Client: My target is the toxin component of a bacterial toxin-antitoxin system: MKYVDWDETKNKLLKRDRDVCFEDVMIAIDEGGALDLIPHPNQKKYPQQQIIVVNINGYAYLVPFVENNEAMFFKTIIPSRKATKKYLIQKS

My starting design is a 64-residue minibinder: QVDESIREIVRIFTEEELKSMLEWASDFIEAVEQGKASESARDILDEMKEFREALKEELKRVEQ

Predicted complex (target, then binder):
Amino acid sequence: MKYVDWDETKNKLLKRDRDVCFEDVMIAIDEGGALDLIPHPNQKKYPQQQIIVVNINGYAYLVPFVENNEAMFFKTIIPSRKATKKYLIQKS
Amino acid sequence: QVDESIREIVRIFTEEELKSMLEWASDFIEAVEQGKASESARDILDEMKEFREALKEELKRVEQ
């Protein structure tokens, strides 16, 4: 896995105000909880920007990030009811 | 209506971040609606719309 980074001020607000933070995302990916990778559909304007879908404690989160040759920079953590249904409840 | 958990997550952004994330989300939605998207991107369209609306609400609130 590439080096991972984030805004620590934002991460502290997530820890204070929410039950999830960027370390949880990193741990989930390391433990095989990455469920999908969704490129931003406007790659012309947003090259190297994608959304990783991660399982954290049985719920799916959308994590937008920017990637370069050295690192992934996590931008935020968005809870997703539809991704939870698609990836964690629904099987085909 | 916007999911309350999504409404809460946007409150951690600065005004500048709200503007940039609003543009990002709006461009995501536009590209999907123009047919430029994977199935996975289409499957999260409604949640991206909720995210955009939450960003708009928060931006209006902080500009007052």

What does the site look like?

Consultant: Binder helix 1 lies against target K10, L13, L14 and R18. Helix 2 meets target H40, P41, K45, Y46 and I51, while helix 3 covers target I38, L62 and I78 and reaches K82 and K86. The site thus combines nonpolar surface with positive charges. All structures and binding effects here are computed predictions, not experimental measurements.

Client: With that design as the baseline, what does I12->H do?

Consultant: It ranks better and becomes the baseline. In helix 1, I12 rests against target K10, L13 and L14. Histidine keeps the leucine contacts and adds a hydrogen bond to target D17. Its ring probably suits this border between nonpolar and acidic surface.

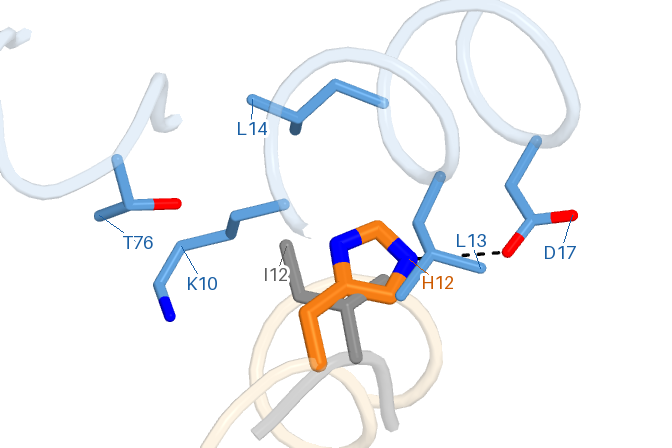
I12->H beside target K10, L13, L14 and D17, with the old side chain gray, the new one orange and target residues blue. The close-ups each come from a single predicted structure, whose polar contacts are dashed; a bond that most other predictions lack is treated as absent in the text.

Client: What about I6->N + E8->D?

Consultant: The mutant ranks about the same, so the baseline stays. In helix 1, position 6 only grazes target I78 either way. The shorter acid at position 8 retains the salt bridge to target R18, although binder I9 loses touch with that arginine.

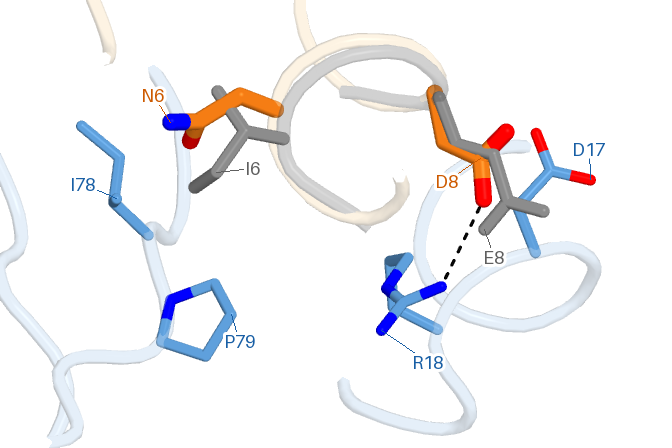
I6->N + E8->D near target D17, R18, I78 and P79.

Client: And E23->P + F51->M?

Consultant: This pair is predicted to destabilize the complex greatly, and is dropped. P23 forfeits the salt bridge to target K45, M51 still meets target I78, and binder H12 loses target L14. Proline lacks a backbone NH and may also strain helix 2, but neither swap is tested alone.

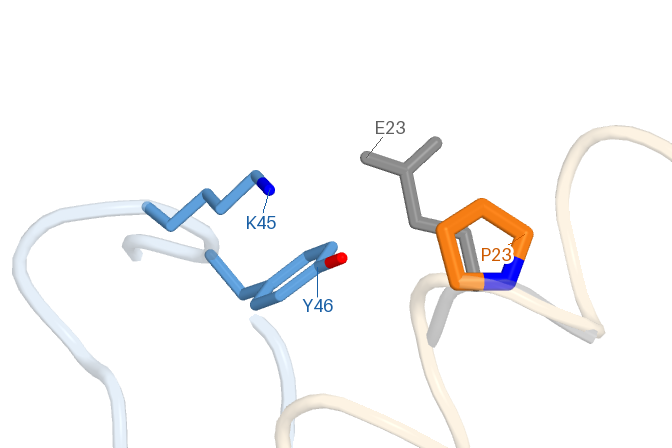
E23->P with target K45 and Y46.

Client: How does E47->D fare?

Consultant: Its predicted effect is neutral, and E47 stays. In helix 3, aspartate keeps the hydrogen bonds to target S80 and the K82 backbone but loses the one to the R81 backbone, which appears dispensable.

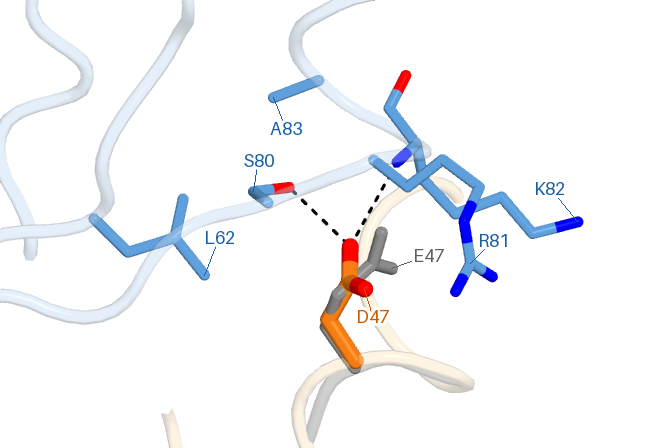
E47->D among target L62, S80, R81 and K82.

Client: What happens with F28->I?

Consultant: It is level by the score and is not kept. F28, in helix 2, touches target H40, P41 and I51, and the smaller isoleucine no longer reaches I51. New contacts elsewhere, including binder A37 against target P41, may compensate.

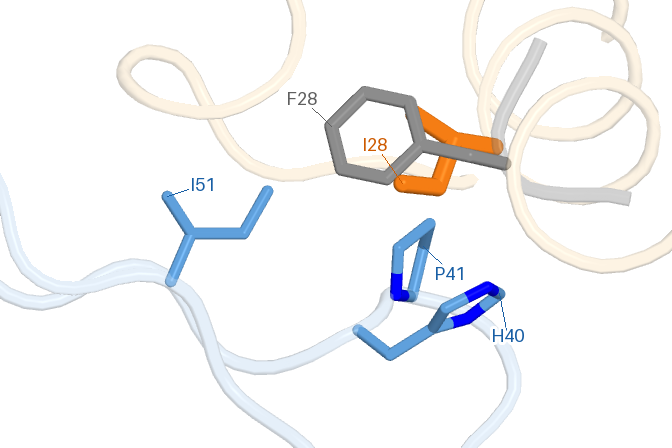
F28->I beside target H40, P41 and I51.

Client: How about I9->D + S40->M?

Consultant: The mutant is far less likely to bind, by the model, and is discarded. I9, in helix 1, nestles against target R18, T76 and P79. Aspartate gains a salt bridge to R18 but leaves the other two, while binder E8 loses its own bridge to that arginine and binder H12 loses target L14. In helix 3, M40 keeps target I38 and trades serine's hydrogen bond to D36 for contacts with A83, K86 and Y87. A charge may be poorly suited to the partly nonpolar surroundings of position 9, though methionine's bulk could also be responsible.

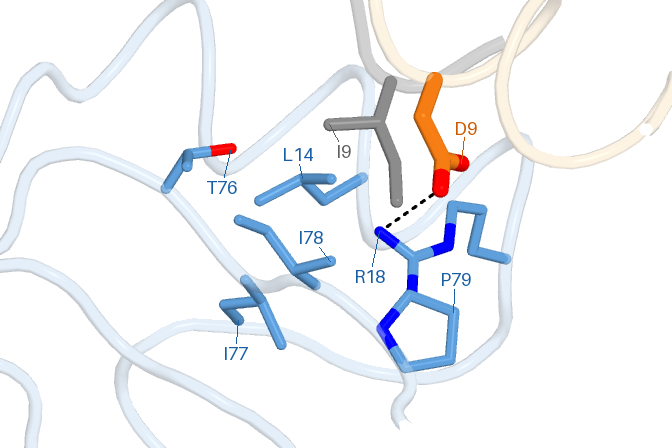
I9->D among target L14, R18, T76, I77, I78 and P79.

Client: And F28->I + A31->S?

Consultant: The ranking is essentially unchanged, so the baseline holds. I28 again gives up target I51, while serine sits against target P41 as alanine does. A small polar group seems acceptable at that spot on helix 2.

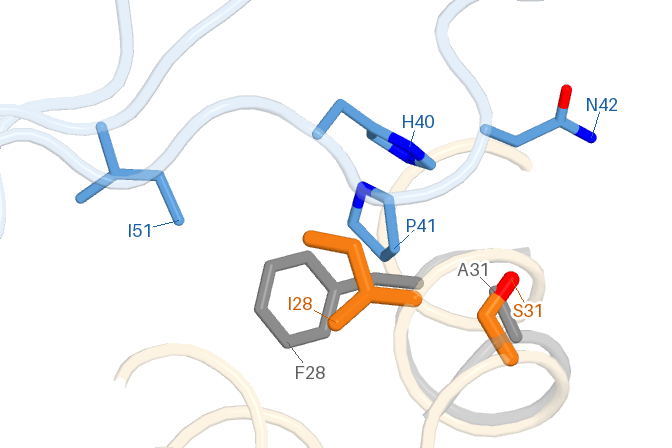
F28->I + A31->S near target H40, P41, N42 and I51.

Client: What about W24->M + F28->W?

Consultant: This mutant is more likely to bind, by the model, and both swaps enter the baseline. M24 stays against target H40 and Y46, giving up tryptophan's contacts with I51 and P64 and its hydrogen bond to Q49. W28 keeps phenylalanine's partners and adds target I38 and P39. Binder M21 now reaches target P64, and binder A37 and A41 meet target P41, though binder E47 loses its bonds to the target backbone. A flexible chain at 24 may leave room for a broad ring one turn away, but the credit belongs to the pair.

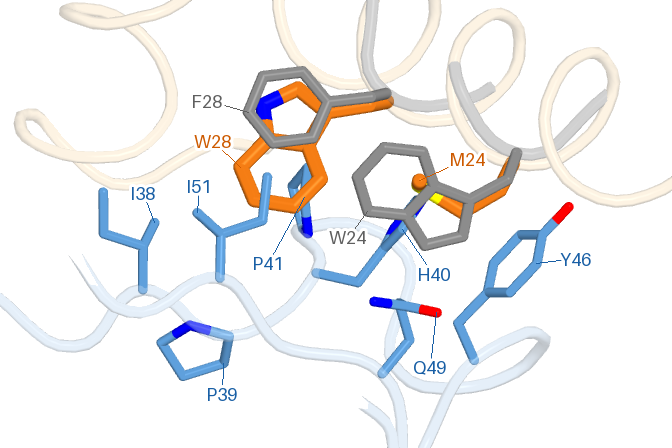
W24->M + F28->W among target I38, P39, H40, P41, Y46 and I51.

Client: What does F13->W do?

Consultant: It is inferior by the score, so F13 remains. Either ring, in the loop after helix 1, contacts target K10 and T76. However, binder I9 loses target R18 and P79, and binder H12 loses a backbone hydrogen bond to target K10. The larger ring may nudge helix 1 out of place.

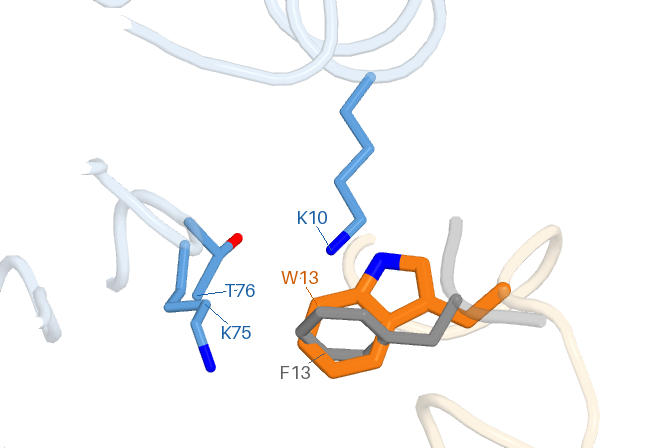
F13->W beside target K10, K75 and T76.

Client: And E17->V + I44->L?

Consultant: The predicted effect is strongly negative, and neither is kept. Binder E17, in helix 2, forms a salt bridge with target K10 despite lying near target D7, whereas valine makes no lasting contact. In helix 3, L44 retains target I38 and I51 and adds L62. Helix 1 contacts also rearrange. The lost charge pair is a plausible cause, though leucine's different shape could contribute.

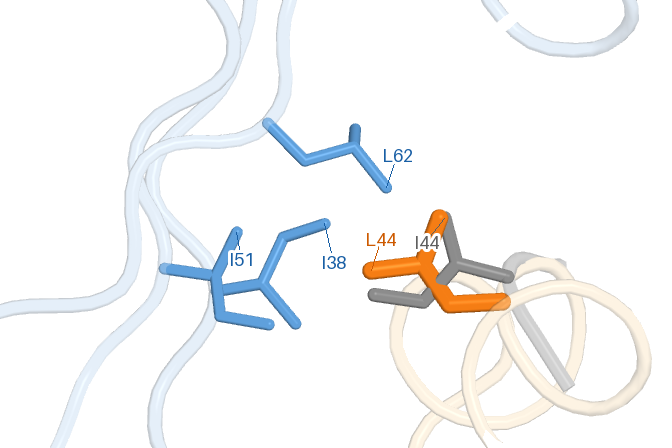
I44->L with target I38, I51 and L62.

Client: How about S5->P + A31->M?

Consultant: It is about as likely to bind as the baseline, by the model, and is set aside. P5, early in helix 1, leans on target R18, which serine only brushes. M31 keeps target P41 and extends to N42. These added contacts bring no evident gain.

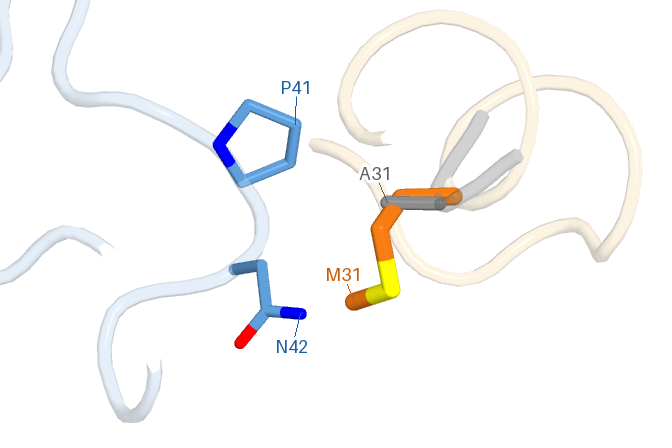
A31->M next to target P41 and N42.

Client: What comes of D27->Y?

Consultant: It ranks alongside the baseline, which keeps D27. This helix 2 aspartate makes a salt bridge to target K45 and a hydrogen bond to target Y46. Tyrosine lies against both instead, perhaps replacing polar bonds with surface contact of similar worth.

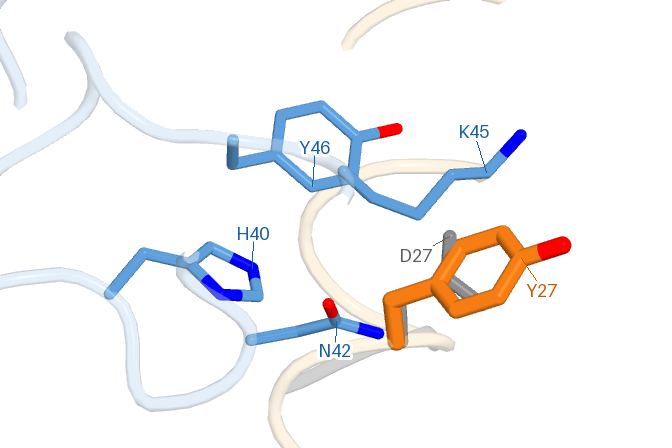
D27->Y near target H40, N42, K45 and Y46.

Client: And E8->T + M24->F?

Consultant: The predicted effect is neutral, so neither carries forward. T8 loses the salt bridge to target R18 but also removes a negative charge near target D17. F24 keeps methionine's partners and adds target I51, while binder I44 loses target I38. Gains and losses may cancel.

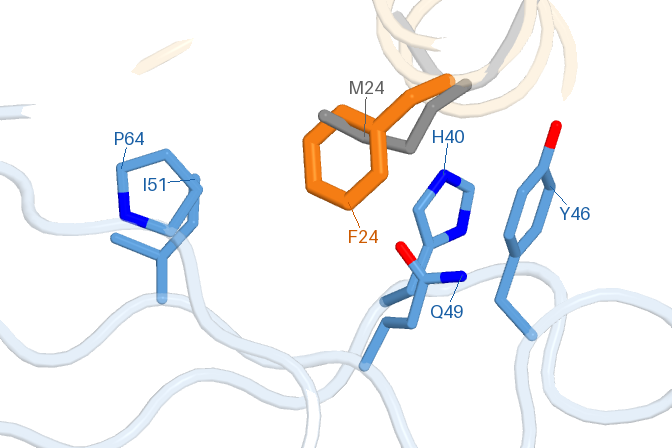
M24->F among target H40, Y46, Q49 and I51.

Client: What about E8->T + E47->D?

Consultant: This pair is predicted to stabilize the complex and becomes the baseline. T8 touches target D17 without glutamate's like charge, at the cost of the bridge to target R18. D47 keeps the contact with target L62 and the hydrogen bond to S80, and binder I9 shifts from target T76 and P79 to I78. Reduced repulsion may help, but each swap also appears in a neutral mutant, and the contacts do not fully explain the gain.

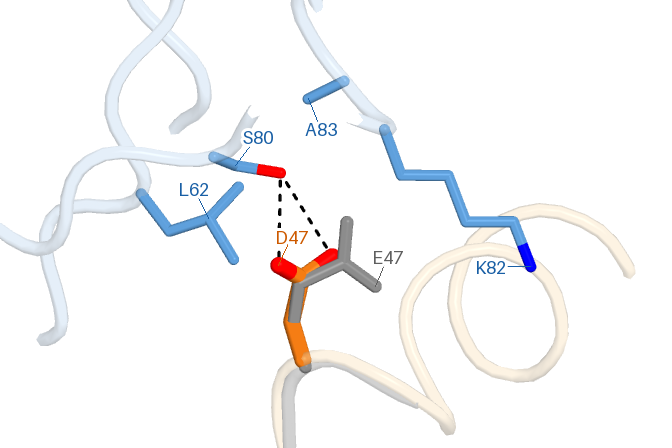
E47->D beside target L62, S80, K82 and A83.

Client: How does S40->E fare?

Consultant: It is comparable by the score, and S40 stays. In helix 3, glutamate still meets target I38 but replaces a hydrogen bond to target D36 with an approach between like charges. Binder H12 regains its backbone bond to target K10, though it is unclear why no penalty shows.

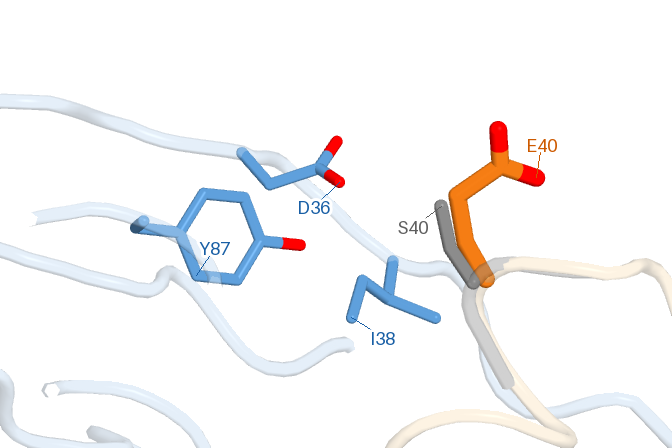
S40->E with target D36, I38 and Y87.

Client: And E23->G + M24->F?

Consultant: The mutant ranks about the same, leaving the baseline in place. G23 loses the salt bridge to target K45 but keeps the backbone bond to Y46. F24 trades target Q49 for I51 and P64. The bridge therefore seems expendable here, suggesting that its loss alone does not explain the mutant containing P23.

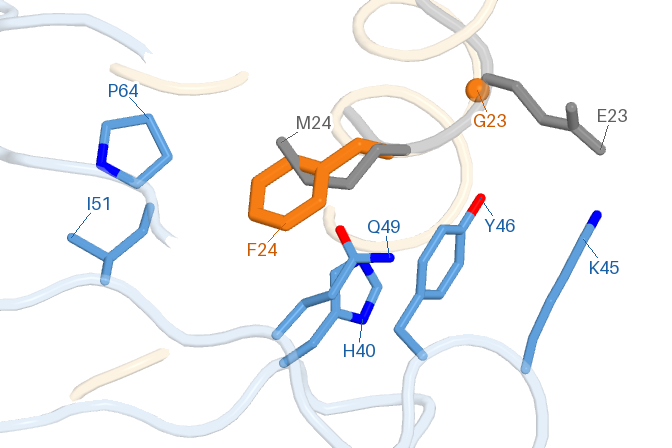
E23->G + M24->F near target H40, K45, Y46, I51 and P64.

Client: What does T8->A + W28->F do?

Consultant: It ranks worse and is dropped. A8 loses target D17 and only skims R18. F28 retains most of tryptophan's partners but not target P39, and binder A37 and A41 come away from target P41. That fits a benefit from the larger ring, although position 8 may share the blame.

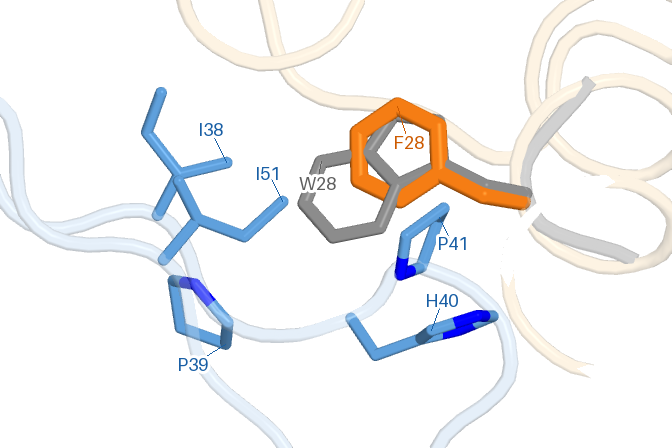
W28->F among target I38, P39, H40, P41 and I51.

Client: Which design is best overall?

Consultant: The one carrying E8->T + I12->H + W24->M + F28->W + E47->D. It ranks far better than the start, and its interface is predicted with confidence. Its sequence is: QVDESIRTIVRHFTEEELKSMLEMASDWIEAVEQGKASESARDILDDMKEFREALKEELKRVEQ

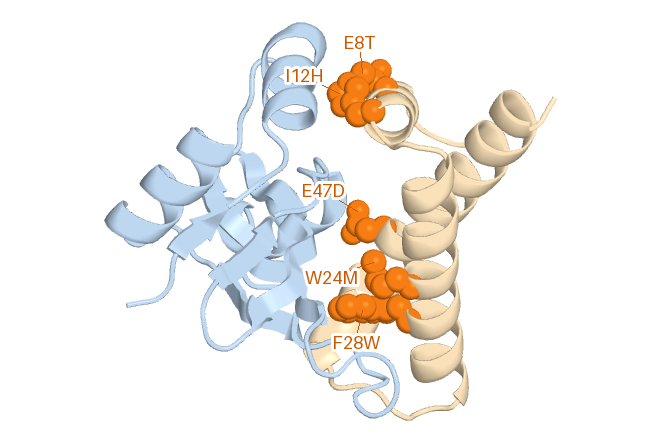
The whole final complex, with the target pale blue, the binder pale orange and side chains that differ from the start as orange spheres.

Client: So what does this target want from a binder?

Consultant: The predictions favor histidine at binder position 12, touching target L13 and L14 while bonding to D17, the only gain traced to a single swap. In helix 2 they favor M24 together with W28, whose broad ring spans target I38 through P41 and I51. They also favor uncharged T8 combined with the short acid D47, which bonds to target S80.

Around these, the best design keeps nonpolar I9, F13, I44 and F51 against the target, with acids at 17, 43 and 46 facing target K10, K86 and K82, respectively. Binder positions 27 and 31 tolerate the alternatives tried, and position 40 accepts glutamate.

The predictions disfavor tryptophan at 13 and shrinking positions 8 and 28 together. The largest losses come with proline at 23, aspartate at 9 and valine at 17, each alongside a second swap. The cautious reading is to keep helix 2 free of proline, position 9 nonpolar and an acid opposite target K10.